Shaping a nanobody against a TF-B3 domain

A glutamate on a loop of the target, a TF-B3 domain-containing protein from Saliceae, offers a binder both a negative charge and exposed backbone for hydrogen bonding. Around it lie more acidic residues and a hydrophobic patch beside a helix.

Target sequence: MEIFNKQLTRVDIDRQLVLPNNTRREALPFQGTRDIVIPITFGHDGVEVDVHCSCTTRRIAFTRGWVEIARNLRFNAGDFVALRREDNGRYKMTVRSGCLSRRRERERSGKEDRSDDQVI

Starting nanobody (VHH): QVQLQESGGGLVQAGGSLRLSCVASGRSFRNNRMVWFRQAPGKERKFVAAISSRSIDYAESVKGRFTISRDNAKNTVHLQMNSLKPEDTAVYYCHSDNTILGEDYWGKGTQVTVSS

In silico complex, binder last:
Amino acid sequence: MEIFNKQLTRVDIDRQLVLPNNTRREALPFQGTRDIVIPITFGHDGVEVDVHCSCTTRRIAFTRGWVEIARNLRFNAGDFVALRREDNGRYKMTVRSGCLSRRRERERSGKEDRSDDQVI
Amino acid sequence: QVQLQESGGGLVQAGGSLRLSCVASGRSFRNNRMVWFRQAPGKERKFVAAISSRSIDYAESVKGRFTISRDNAKNTVHLQMNSLKPEDTAVYYCHSDNTILGEDYWGKGTQVTVSS
């Protein structure tokens, strides 16, 4: 179940990831609190990183832990991140490069083939 | 200061069993991949078994004989080794990695010797 998909801004990489307005909030484990810790994976190794997630009346954001991930995995502004909750209840994030010089022409219309998502 | 400490090695006859433990200290490793490797004298270090939050994997040579498990509350990983063979003789190392965080930690190793 996809929770959100966002094209990263420079601020998202340098400060905190502000989640899109259409985020499936019900898939996040807030359970009556404004602040949670979510273990998130990006790959095949089954390793996770704890990411702090905060919710205000105006927005949801990934705060502590996020910038370290973005730095270590070398995210760039323009890259696309998607968060999914998998069938086992765990959270997985995928990242696609936003490098325009290598994009295939047929994907420019916003239509995405069902090719595999990039896994870091 | 992160440390991994192995225990449970020793001398055992072929067909016997041993249970290795790896206790981690300094912080919780629940998000990390925990791995057992082994190294026979003069050989390269080889994969034995791994456990993560998402999977358990075994080297083909140990499938059905070895069982990896973890207890996150005690920050401990175990390797139950049954039906031991002389070719299982090696130093067994505990390893913890997290490729997202760039983490890579090794224990000091524990000797396992299987006599014929």

That glutamate is the target's Glu48. Target residues are always identified as such; all others belong to the nanobody. Numbering is sequential along each chain and follows no antibody scheme. All structures and binding outcomes here are computed, not measured. Each candidate is made from and compared with the current lead, initially the starting nanobody.

Problem: Suppose N31Y were present in CDR1. Would the nanobody become a poorer binder?

Solution: Yes, a far poorer one is predicted. Asn31 pairs backbone to backbone with target Glu48, rests against it and hydrogen bonds to target Asp50. With tyrosine, no reliable bound arrangement emerges, perhaps because the ring is too bulky for so close an approach.

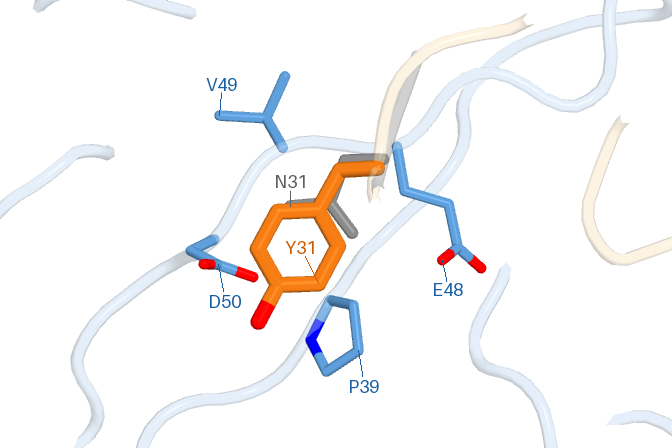
N31Y is shown with the old side chain gray, the new one orange, and target Pro39, Glu48, Val49 and Asp50 blue. Here and below, any dashes link polar atoms that lie close in one sampled model; the text follows the consensus of the predictions, so the two can differ.

Problem: How would you characterise the outcome of R54E/T99S/L101F, spanning CDR2 and CDR3?

Solution: Severely impaired binding is predicted. Arg54 forms a salt bridge with target Glu86, Thr99 hydrogen bonds to target Asp45, and Leu101 lies against target Val49 and Glu68. Reversing a charge beside an acid is a plausible cause, but the substitutions cannot be judged separately.

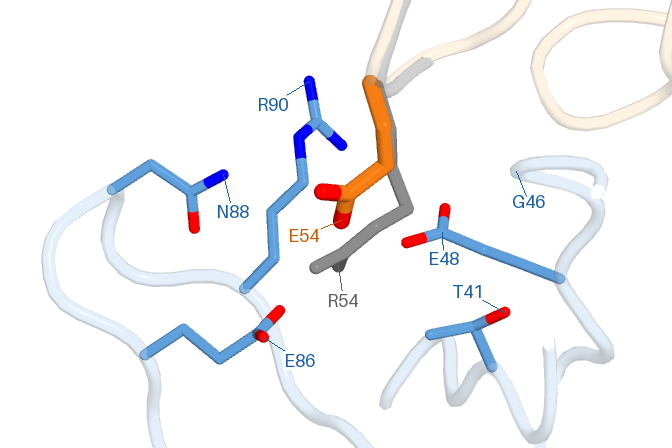
R54E is shown with target Thr41, Gly46, Glu48 and Glu86.

Problem: Is binding diminished in the CDR1 variant R30Y?

Solution: Yes, predicted binding is greatly diminished. Arg30 makes a salt bridge with target Asp50. Neutral tyrosine cannot replace that charge pairing, which probably helps anchor CDR1.

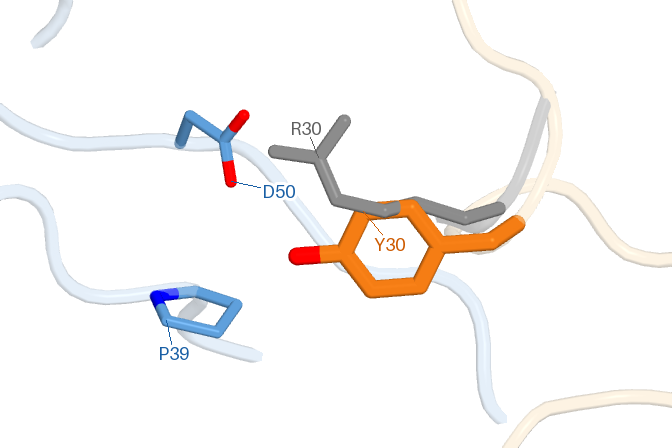
R30Y is shown beside target Pro39 and Asp50.

Problem: Does N98H, in CDR3, reduce the nanobody's affinity?

Solution: Yes, it sharply reduces the computed affinity. Asn98 sits against target Val47 and hydrogen bonds to the backbone of target Glu48. Histidine can also donate a hydrogen bond, but its larger ring may not reproduce the amide's geometry.

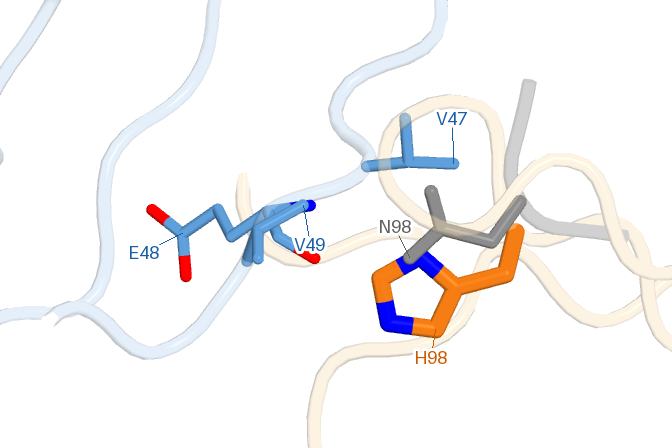
N98H is shown with target Val47, Glu48 and Val49.

Problem: Would you expect D97E/T99S/L101F, all in CDR3, to destabilise the complex?

Solution: Yes, the complex is predicted to be strongly destabilised. Asp97 only grazes target Val47, whereas Thr99 bonds to target Asp45 and Leu101 meets target Val49 and Glu68. T99S/L101F has now appeared in two poor candidates, which casts suspicion on the pair without isolating either substitution.

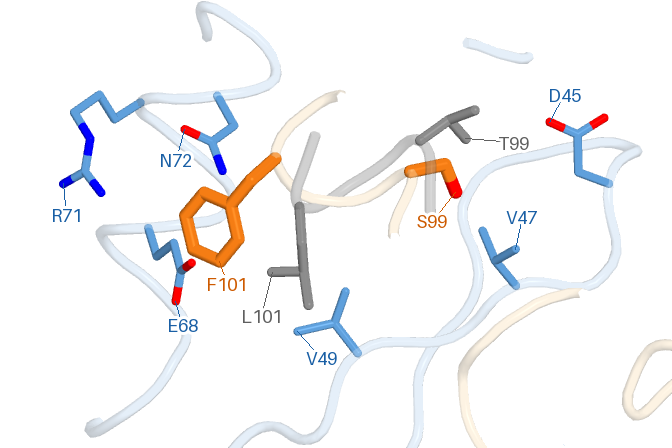
L101F and T99S are shown with target Asp45, Val49 and Glu68.

Problem: Suppose CDR1 carried N31W. Would this make a poorer binder?

Solution: Yes, a much poorer one in the prediction. Tryptophan, like tyrosine, puts a large ring where a small amide bonds to target Asp50. Together these results suggest that the backbone pairing with target Glu48 leaves little room for aromatics.

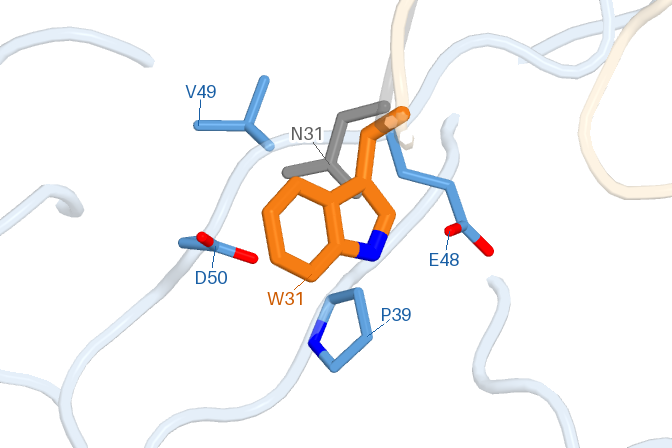
N31W is shown near target Pro39, Glu48 and Asp50.

Problem: What is the binding outcome of I100H, in CDR3?

Solution: Modelled binding is badly impaired. Ile100 nestles among target Phe42, Val47, Glu48, Val49 and Ile69, while its backbone hydrogen bonds to target Asn72. A flat, polar imidazole is probably ill suited to this largely hydrophobic patch.

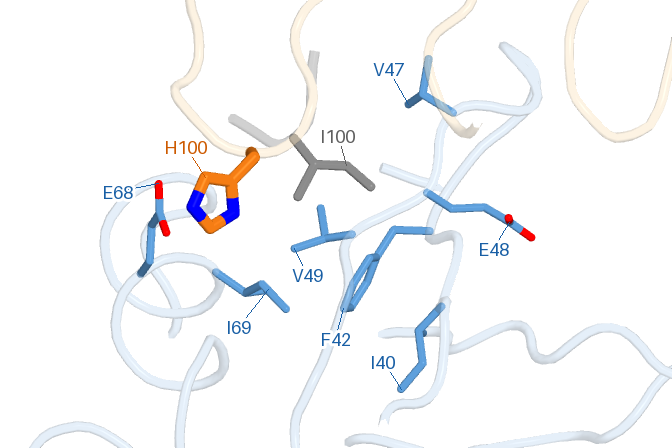
I100H is shown among target Phe42, Val47, Val49 and Ile69.

Problem: Is binding diminished by N32L/S52Y/I100V, which alters every CDR?

Solution: Yes, it is predicted to fall steeply. Asn32 brushes target Val47, Ser52 lies against target Gly46, and Ile100 occupies the hydrophobic patch. Tyrosine might crowd the target's loop, or leucine might disturb CDR1, but no single substitution can be blamed.

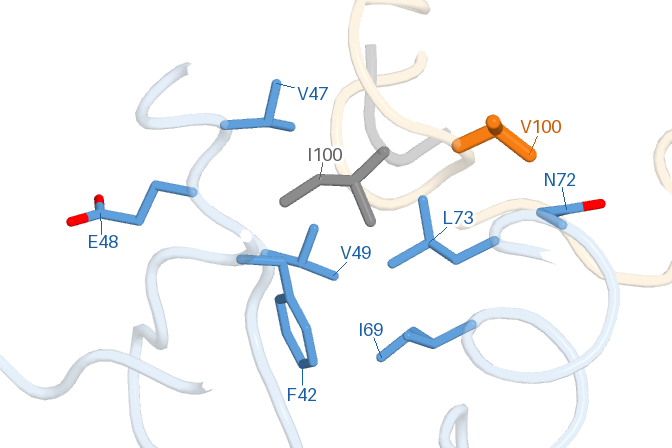
I100V is shown with target Phe42, Val49, Ile69 and Leu73.

Problem: Does R54F, in CDR2, reduce affinity for the target?

Solution: Yes, predicted affinity drops a long way. Arg54 lies along target Thr41 and Gly46 and pairs with target Glu86. Phenylalanine offers packing surface but no charge, so the salt bridge is probably important.

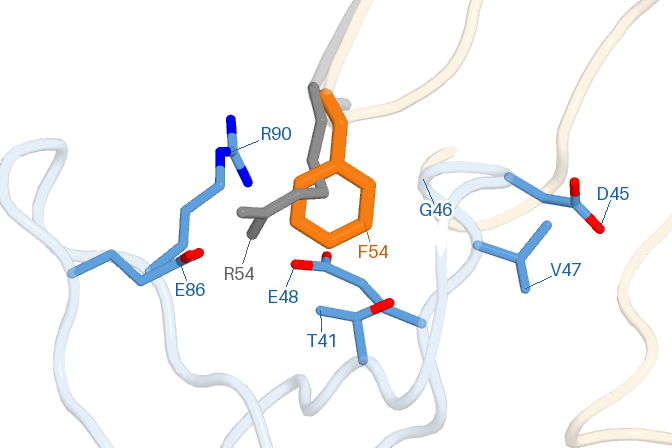
R54F is shown with target Thr41, Gly46 and Glu86.

Problem: Would you expect N32Q, in CDR1, to destabilise the complex?

Solution: Yes, the modelled complex is greatly destabilised. Glutamine keeps the amide and adds just a methylene, and Asn32 hardly reaches target Val47. The contacts do not explain so large an effect.

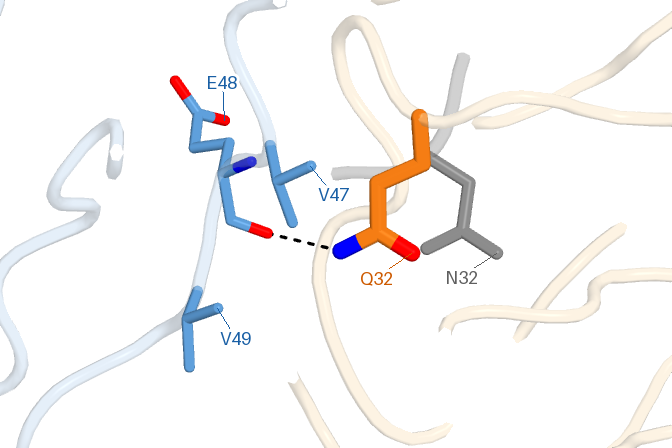
N32Q is shown near target Val47, Glu48 and Val49.

Problem: Suppose N32W were present instead. Would the nanobody bind more poorly?

Solution: Yes, far more poorly by prediction. The variant finds no convincing placement, although it replaces only a glancing contact with target Val47. Since both a similar and a very different side chain fare badly, Asn32 may support the shape of CDR1.

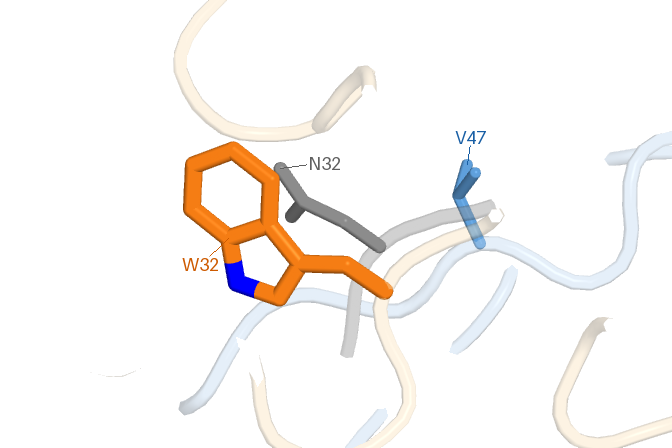
N32W is shown beside target Val47.

Problem: How would you characterise the outcome of S53T/D97S/L101N, across CDR2 and CDR3?

Solution: Computed binding is heavily impaired. Ser53 hydrogen bonds to the backbone of target Gly46 and, through its own backbone, to target Arg90, while Asp97 is peripheral. Polar asparagine may forfeit the packing of Leu101 against target Val49, though its share of the loss is unknown.

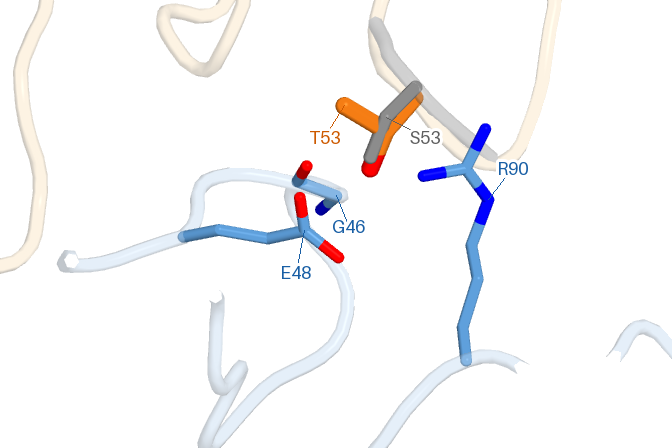
S53T is shown with target Gly46, Glu48 and Arg90.

Problem: Is binding diminished in the CDR3 variant G102K?

Solution: No; predicted binding is enhanced. Gly102 has no lasting contact, whereas lysine lays its long side chain against target Asn72. That added packing is a likely cause, and replacing glycine may also steady the loop. This candidate becomes the current lead.

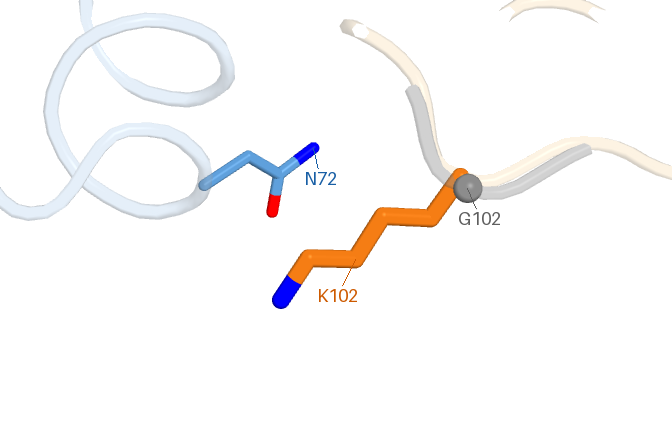
G102K is shown beside target Asn72.

Problem: Does S52T/I100V/D104E, in CDR2 and CDR3, reduce affinity?

Solution: No, it raises the predicted affinity. Thr52 meets target Gly46 as serine does. Val100 keeps target Val49 and Ile69 and the backbone bond to target Asn72, while exchanging target Phe42 and Val47 for Leu73 on the target's helix. Neither acid at position 104 makes a steady contact. The credit cannot be divided, but valine is evidently acceptable here, and all three substitutions enter the current lead.

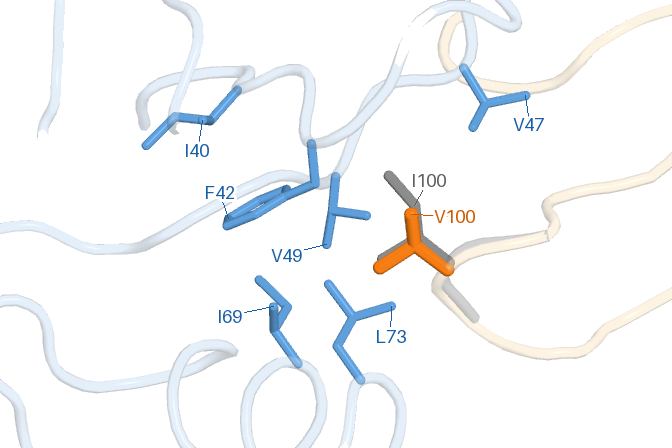
I100V is shown among target Phe42, Val47, Val49, Ile69 and Leu73.

Problem: Would you expect L101E, in CDR3, to destabilise the complex?

Solution: Yes, a large loss of stability is predicted. Leu101 covers target Val49 and Glu68. Glutamate would bring a negative charge against a hydrophobic side chain and another acid, probably unfavorable in both respects.

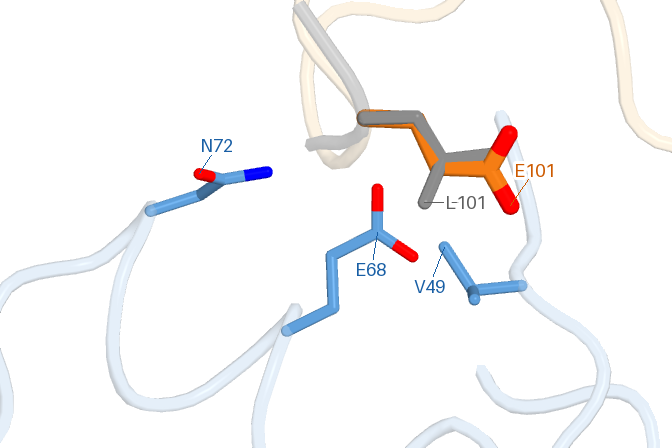
L101E is shown with target Val49, Glu68 and Asn72.

Problem: Suppose CDR3 carried K102T. Would the current lead become a poorer binder?

Solution: Yes, a poorer one is predicted, though the loss is less drastic. Lys102 leans on target Asn72, which the shorter threonine scarcely reaches. That packing seems to outweigh any repulsion between lysine and nearby target Arg74, and Lys102 stays.

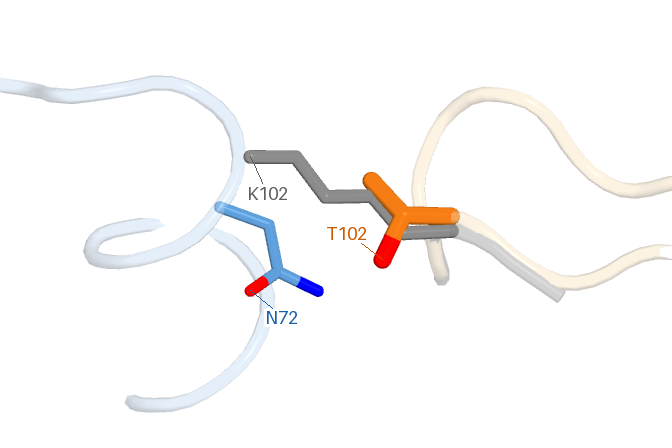
K102T is shown beside target Asn72.

Problem: What is the binding outcome of S53P, in CDR2?

Solution: Improved binding is predicted. Proline gives up serine's hydrogen bond to the backbone of target Gly46, but presses against target Glu48 and makes a backbone hydrogen bond to target Arg90. Next door, Arg54 gains a salt bridge with target Glu48 and a hydrogen bond to the backbone of target Tyr91, while Leu101 loses touch with target Glu68. The rigid ring may hold CDR2 in a shape that positions Arg54 better. S53P joins the current lead.

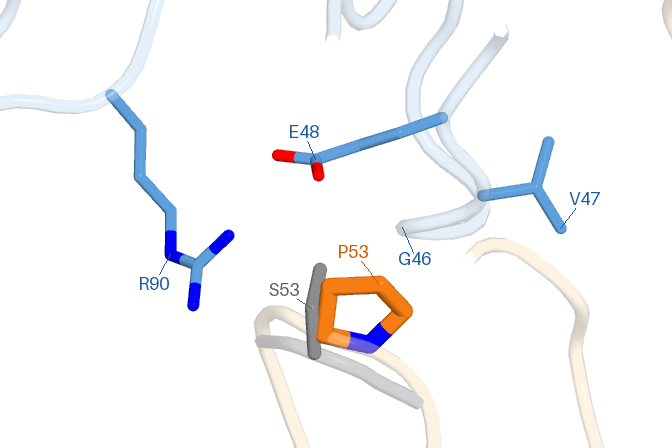
S53P is shown with target Gly46, Val47, Glu48 and Arg90.

Problem: Is binding diminished in the CDR2 variant S55T?

Solution: No, predicted binding is about the same. Ser55 has no consistent contact, and threonine merely skims target Asp45. Arg54 loses a hydrogen bond to target Thr41, with little apparent net effect. The substitution is not carried forward.

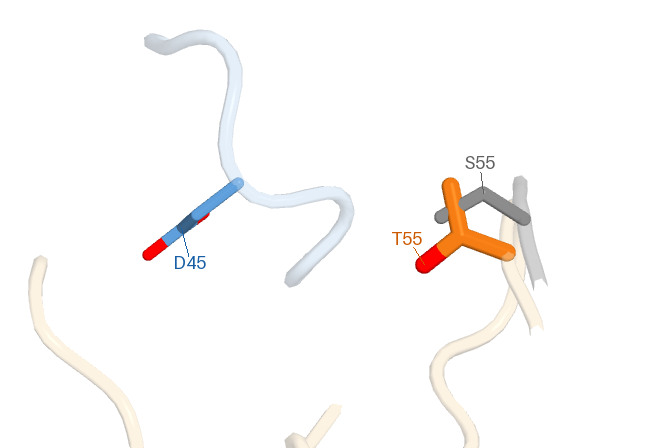
S55T is shown beside target Asp45.

The best design overall carries S52T/S53P/I100V/G102K/D104E. It is predicted to bind far better than the starting nanobody, with a confidently modelled interface.

Final sequence: QVQLQESGGGLVQAGGSLRLSCVASGRSFRNNRMVWFRQAPGKERKFVAAITPRSIDYAESVKGRFTISRDNAKNTVHLQMNSLKPEDTAVYYCHSDNTVLKEEYWGKGTQVTVSS

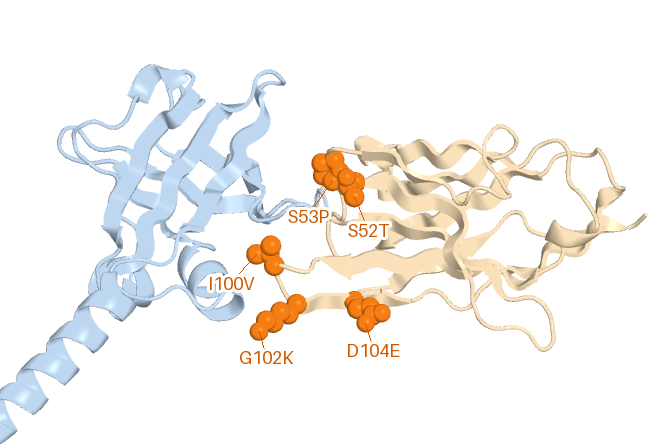
The whole final complex is shown with the target pale blue, the nanobody pale orange, and side chains that differ from the start as orange spheres.

For this target, the predictions favor arginines facing its acids: Arg30 for target Asp50, and Arg54 for target Glu48 and Glu86. They favor compact polar residues along its loop, with Asn31 and Asn98 bonding to the backbone of target Glu48 and Thr99 to target Asp45. Asn32 is worth keeping despite its slight contact. In CDR2, a small residue at position 52 fits against target Gly46, and proline is preferred at 53. In CDR3, the hydrophobic patch suits valine or isoleucine at 100 and leucine at 101, while lysine at 102 reaches target Asn72.

The predictions argue against aromatic rings at nanobody positions 30, 31, 32 and 54, histidine at 98 or 100, a negative charge at 101, a short side chain at 102, and even a modest lengthening of Asn32.